The starting design was an 86-residue helical minibinder, rich in arginine, and the prediction gave it no dependable position on its target, a hemerythrin domain-containing protein from Actinomycetota. All structures and outcomes described here were computed, and none was measured in an experiment.

Target: MDGLDLLIADHNRFRGIFTRFQEAKDNEDVDEMGELADKLAFELKVHTDLEEKIFYPAVRKLDEEIAEVVDEGLQEHHVGDVLVEEASTLQPGEDEWVAKITVLIESVEHHIDEEEEELFPQVRTKSDAETRAEWGARMEAMKAEQGAPKPADAEKLSLDELKQLASEQQIANRSKMSREDLAAAVDAR

Starting binder: RSAREELRAFRRFIESIIRAVRSSSSSYSFAKVLRALFAGYRRFASRVPDDKEGRRAKRQARRALLYAIVYLTRYFRARREERKRQ

This is the structural model for those sequences.
């Protein structure tokens, strides 16, 4: 799998979590809010570890401007770490906890948007598909070792989860697809 | 106007927010303050050119934003701990 596609798939999973968290907040569903925050914190840590250990070291060598964007991305990862740590000292549902998780979500959204808009296009231009596939393979192996969801695990999702993910990825003709076709389309992204 | 001038204005905006929060912290919510900082960054980013100087200014602005976020996160945590003791 292309390493950029793997990272974008994680970003889309985060966007799904953001949507579900807002819905849980609107419904005052504190248990769901807590579960989603825990899911985000775990998956975010795995994701940023992949970037810090595999992706960033590889891509910073491609160009000086890419290296500068990588350095900024590392600082954005630190902000996420701080916010997760701060929220862990609070009870889910407290006003301050909700505020900190909301800011974490906004910070992560800002970070992943900047990566997709500023970093990934430059990396794609200055790398070939074989190299990116090698990065993807290394990151997939690390995700599997840590037990985090990966794009190739669409078979483990319920039909409703597959439909939601396909909607978020804007997959065409998704309403006419069987579960198997949806899983394949989600995995191919 | 210039990327440098916009960066200076954004830094002053951050400083004014932090100063206001410190002078009357009970009047500010953490979430609203941080949203204001992100909105300020978006306004700054929309005003700088998409060239090397503008990209450099954006990176410097993001650094300033990150420092402010860390500071305010810890500032509001300390304030919450004080309220719990009362």
């Amino acid at each position: 799998m292309d390493g950029l596609d793997l990272l974008i798939a994680d970003h889309n999973r985060f966007r799904g979590i953001f949507t579900r968290f807002q819905e849980a907040k609107d419904n005052e569903d504190v248990d769901e809010m807590g579960e989603l925050a825990d899911k985000l914190a775990f998956e975010l840590k795995v994701h940023t570890d992949l970037e810090e250990k595999i992706f960033y070291p590889a891509v910073r060598k491609l160009d000086e401007e890419i290296a500068e964007v990588v350095d900024e991305g590392l600082q954005e990862h630190h902000v996420g770490d701080v916010l997760v740590e701060e929220a862990s000292t609070l009870q889910p549902g407290e006003d301050e906890w909700v505020a900190k998780i909301t800011v974490l979500i906004e910070s992560v959204e800002h970070h992943i948007d900047e990566e997709e808009e500023e970093l990934f296009p430059q990396v794609r231009t200055k790398s070939d598909a074989e190299t990116r596939a090698e990065w993807g393979a290394r990151m997939e192996a690390m995700k599997a070792e840590q037990g985090a969801p990966k794009p190739a695990d669409a078979e483990k999702l319920s039909l409703d989860e597959l439909k939601q993910l396909a909607s978020e990825q804007q997959i065409a003709n998704r309403s006419k697809m069987s579960r198997e076709d949806l899983a394949a389309a989600v995995d191919a992204r | 106007r210039s990327a440098r001038e916009e960066l200076r204005a954004f830094r002053r905006f951050i400083e004014s927010i932090i100063r206001a929060v410190r002078s009357s912290s009970s009047s500010y919510s953490f979430a609203k303050v941080l949203r204001a900082l992100f909105a300020g960054y978006r306004r700054f980013a929309s005003r700088v050119p998409d060239d090397k100087e503008g990209r450099r200014a954006k990176r410097q602005a993001r650094r300033a934003l990150l420092y402010a976020i860390v500071y305010l996160t810890r500032y509001f945590r300390a304030r919450r701990e004080e309220r719990k003791r009362q």

The first mutant carried Arg55Lys and Arg59His, both in the binder's third helix, and came out behind in the prediction. Like its parent, it had no settled pose, so contacts could not explain the result.

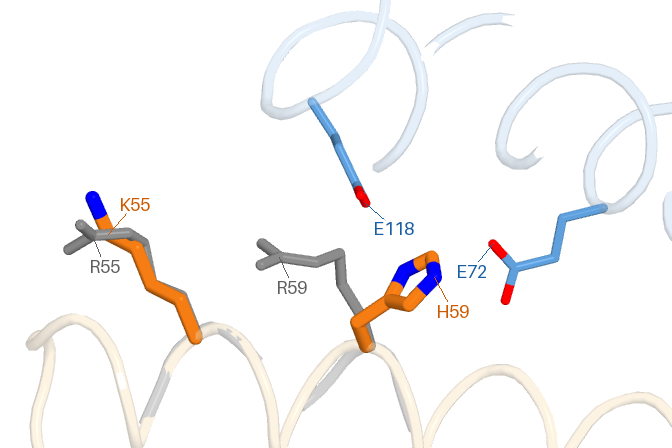
Arg59His and Arg55Lys near target Glu72 and Glu118, with the old binder laid onto the new pose, old side chains gray, new ones orange and target residues blue. Dashes in these pictures mark polar contacts in a single prediction; the text follows the consensus of the predictions, so the two can differ.

Phe38Ile, in the second helix, was predicted to be damaging. It replaced an aromatic ring with a smaller, branched side chain, but neither version docked convincingly enough to show why that mattered.

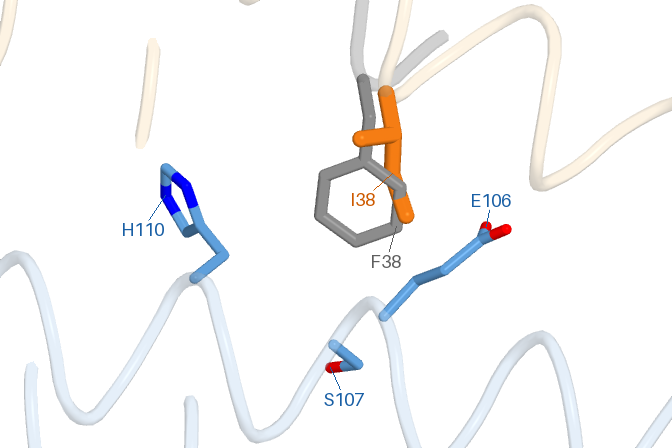
Phe38Ile with target Glu106, Ser107 and His110.

With Ala31Ile in the second helix and Arg77Lys in the third, predicted binding was reduced. The binder's placement remained uncertain, and the effects of the two swaps could not be separated.

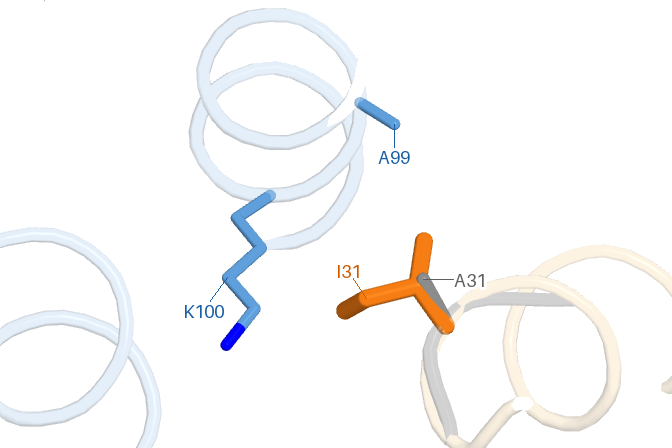
Ala31Ile near target Ala99 and Lys100, with the old binder laid onto the new pose.

Leu34Met together with Tyr67Asp was predicted to be advantageous, and this mutant became the parent. The binder now had a defined pose. Met34, on the second helix, rested against target Val103, while Asp67, on the third, made no consistent contact. Flexible methionine suits a small hydrophobic patch, but removing the tyrosine could have mattered just as much.

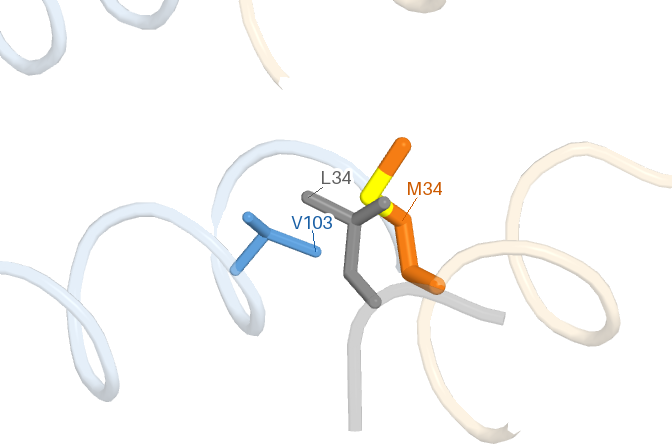
Leu34Met with target Val103.

The mutant with Phe30Leu and Arg77His fell far behind in the prediction. In the parent, Phe30 of the second helix lay against target Ala99 and Lys100, and Arg77 formed a salt bridge with target Glu86. Leucine offers less hydrophobic surface, and histidine is short and mostly neutral. Either change might have contributed to the loss of a reliable pose.

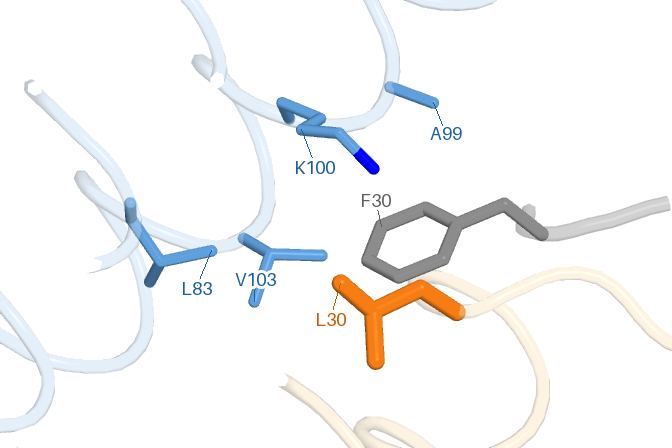
Phe30Leu with target Leu83, Ala99, Lys100 and Val103.

Met34Tyr with Arg77Val was predicted to be severely damaging. The binder again lacked a clear position. A rigid tyrosine may have fitted poorly where methionine met target Val103, and valine could not replace the salt bridge to target Glu86.

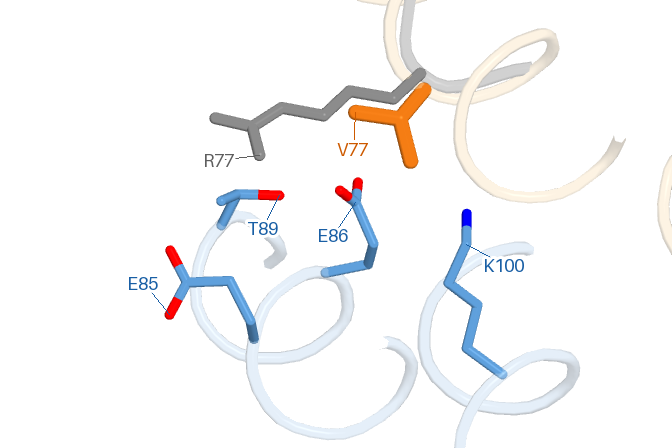
Arg77Val near target Glu85, Glu86, Thr89 and Lys100, with the mutant laid onto the earlier design's pose.

Leu66His, alone in the third helix, reduced predicted binding. Leu66 had nestled against target Gln75, Glu76 and Val79, and with histidine the docking became uncertain. This spot probably favored a nonpolar side chain, able to cover the valine and the aliphatic stems of its neighbors.

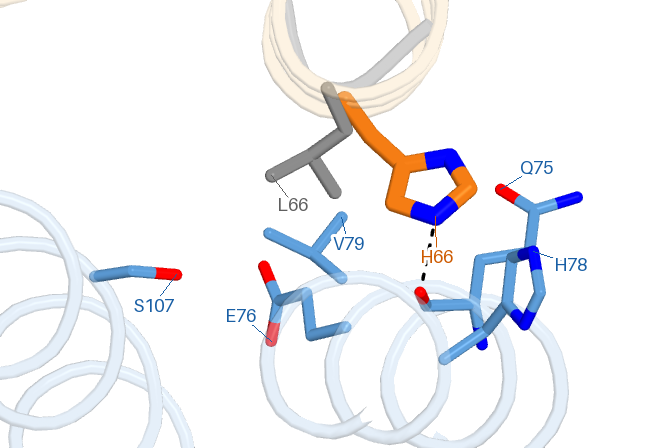
Leu66His with target Gln75, Glu76, His78, Val79 and Ser107.

Lys58Arg and Arg63Ser, both in the third helix, greatly improved predicted binding and were carried forward into a new parent. Position 58 had no persistent target contact with either side chain. Arg63 had simply leaned on target Gln75, whereas Ser63 hydrogen-bonded to it, including through the backbone. A small polar residue may have let the helix settle closer, although the serine was never tested alone.

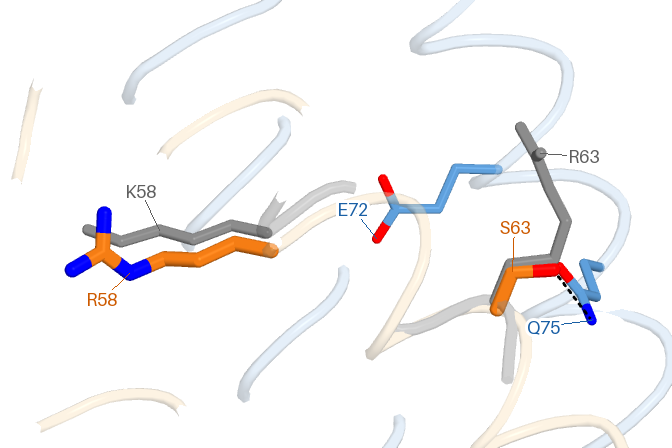
Arg63Ser and Lys58Arg with target Glu72 and Gln75.

Swapping in Ser63Asp and Arg74Glu put the next mutant far behind in the prediction. Asp63 only grazed target Gln75, and the hydrogen bonds were gone. Arg74, further along the same helix, had touched target Val82, but Glu74 found no regular partner, and binder Val70 lost its hold on target Val79. Both swaps also added negative charge opposite a glutamate-rich surface, a plausible source of repulsion.

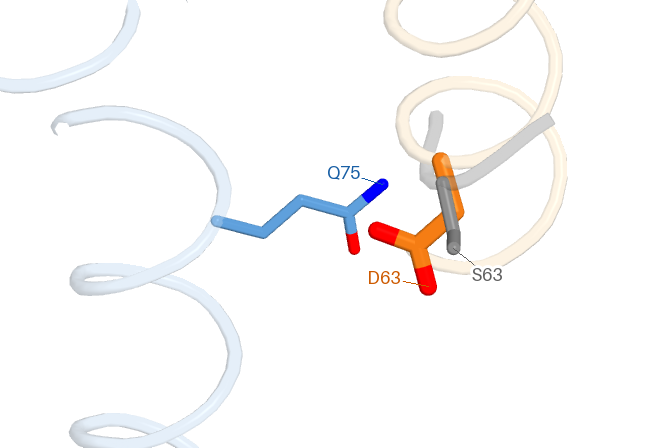
Ser63Asp with target Gln75.

For Phe30Trp with Arg59Phe, predicted binding was sharply reduced. No trustworthy pose remained. Tryptophan may have been too bulky for the place Phe30 occupied beside target Ala99 and Lys100, while phenylalanine could not keep the salt bridge from Arg59 to target Glu68.

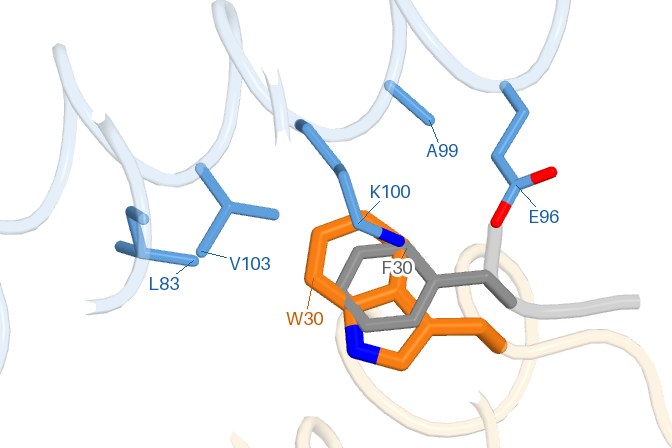
Phe30Trp with target Leu83, Glu96, Ala99, Lys100 and Val103.

The single swap Leu66Phe came out ahead in the prediction and gave the next parent. The ring kept leucine's contacts with target Glu76 and Val79, gave up Gln75 and reached Ser107 on another target helix. Nearby, binder Phe38 shifted from target Val103 toward Ser107 and His110, and binder Tyr41 also met His110. Binder Arg62 lost a hydrogen bond to that histidine, and binder Thr73 left target Val82. The larger nonpolar side chain seemed to fill the space between the target helices better. Given the earlier result with histidine, a ring alone was apparently not enough.

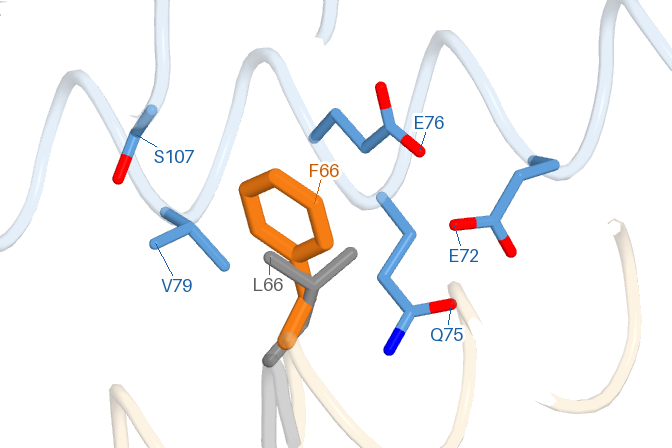
Leu66Phe with target Glu72, Gln75, Glu76, Val79 and Ser107.

Phe38Leu combined with the reversal Phe66Leu was predicted to be strongly damaging. Phe38 had covered target Glu106, Ser107 and His110, but Leu38 merely brushed Val103 and Glu106. Leu66 returned to its old partners, and binder Arg55 and Arg59 lost their salt bridges to target Glu65. New contacts elsewhere, such as binder Ile69 with target Val103, did not compensate. The drop exceeded the earlier gain at position 66, suggesting that the ring at 38 mattered too, in keeping with the Phe38Ile result.

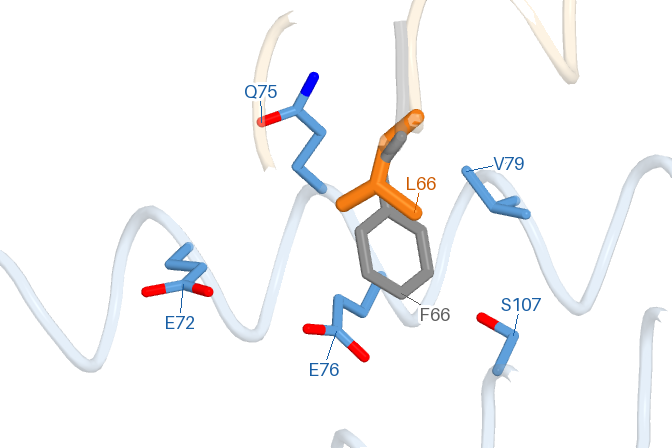
Phe66Leu with target Glu72, Gln75, Glu76, Val79 and Ser107.

Arg1Met with Arg77Ala was predicted to be tolerated, with essentially no change, and the parent was kept. Residue 1, at the binder's terminus, had no lasting target contact in either form. Ala77 gave up the salt bridge and scarcely reached target Glu86. That bridge therefore looked dispensable here, which cast suspicion on the partner swaps in the earlier position 77 mutants, although those involved other side chains and other parents.

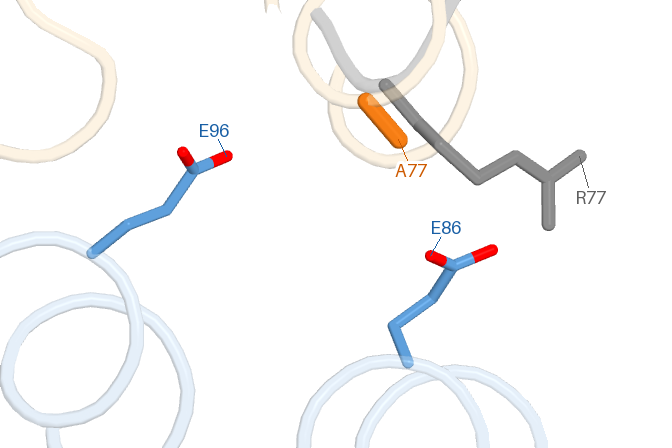
Arg77Ala with target Glu86 and Glu96.

Phe38Glu and Val70Asn together left predicted binding much reduced. The pose could no longer be assigned with confidence. Glutamate replaced the ring with a negative charge where it had met target Glu106, and asparagine put a polar group where Val70 had met target Val79. Both probably weakened the nonpolar center of the interface.

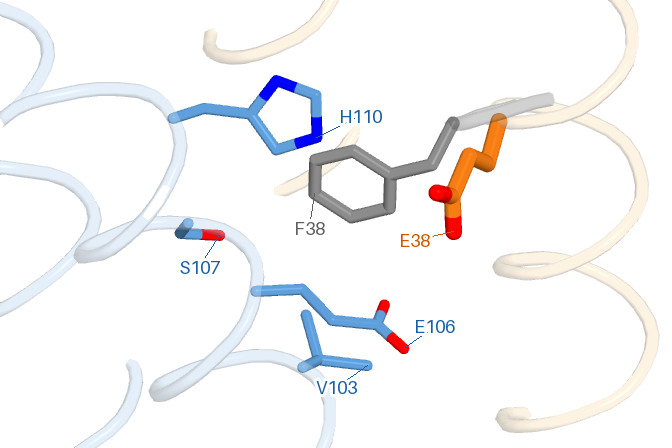
Phe38Glu with target Val103, Glu106, Ser107 and His110.

The mutant bearing Phe30Lys and Arg77Pro came out far behind in the prediction. Lys30 traded phenylalanine's contacts with target Ala99, Lys100 and Val103 for a salt bridge to Glu86, bringing its charge close to the similarly charged Lys100. Pro77 lost touch with Glu86 and may also have distorted the third helix, so the damage could not be assigned to the lysine alone.

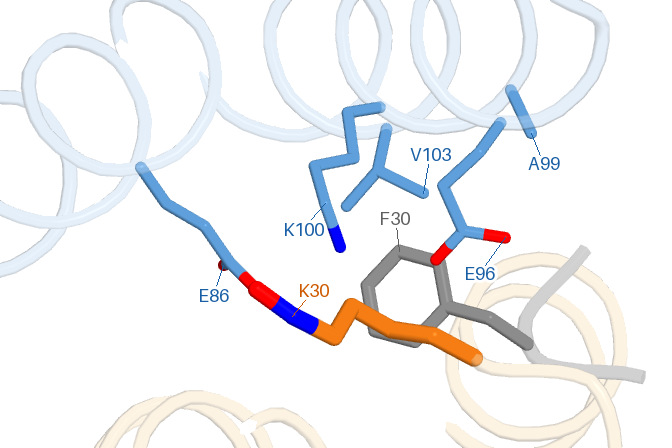
Phe30Lys with target Glu86, Glu96, Ala99, Lys100 and Val103.

The best design overall was the parent that carried Leu34Met, Lys58Arg, Arg63Ser, Leu66Phe and Tyr67Asp. It came out far ahead of the start in the prediction, with a confidently modelled interface formed by its second and third helices.

Final binder: RSAREELRAFRRFIESIIRAVRSSSSSYSFAKVMRALFAGYRRFASRVPDDKEGRRARRQARSALFDAIVYLTRYFRARREERKRQ

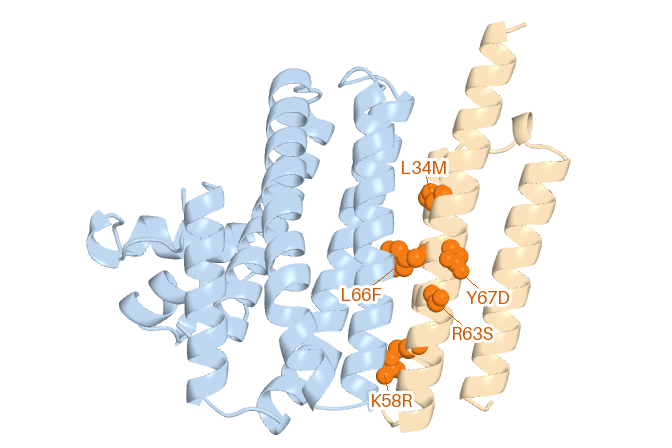
The whole final complex, with the target pale blue, the binder pale orange and the side chains that differ from the start as orange spheres.

Against this target, the predictions favored a nonpolar center with polar and positively charged residues around it. The clearest preferences were for phenylalanine at binder position 66, against target Glu76, Val79 and Ser107, and at 38, against Glu106, Ser107 and His110. Support for binder Phe30 and Met34 over target Val103, and for binder Val70 over target Val79, came only from paired swaps. The same held for a small, neutral hydrogen-bonding residue at 63, facing target Gln75, which binder Asp67 also hydrogen-bonded in the final model.

Around that center, binder Arg42 paired with target Glu106, Arg55 and Arg59 with Glu65, Arg59 also with Glu68, Arg62 with Glu76 and Glu114, and Arg80 with Glu96. None of these bridges was tested alone, and the one from Arg77 appeared optional. The predictions argued against shrinking the central phenylalanines or making them polar and, less directly, against bulkier rings at 30 and 34, acids at 63 and 74, and proline within the third helix.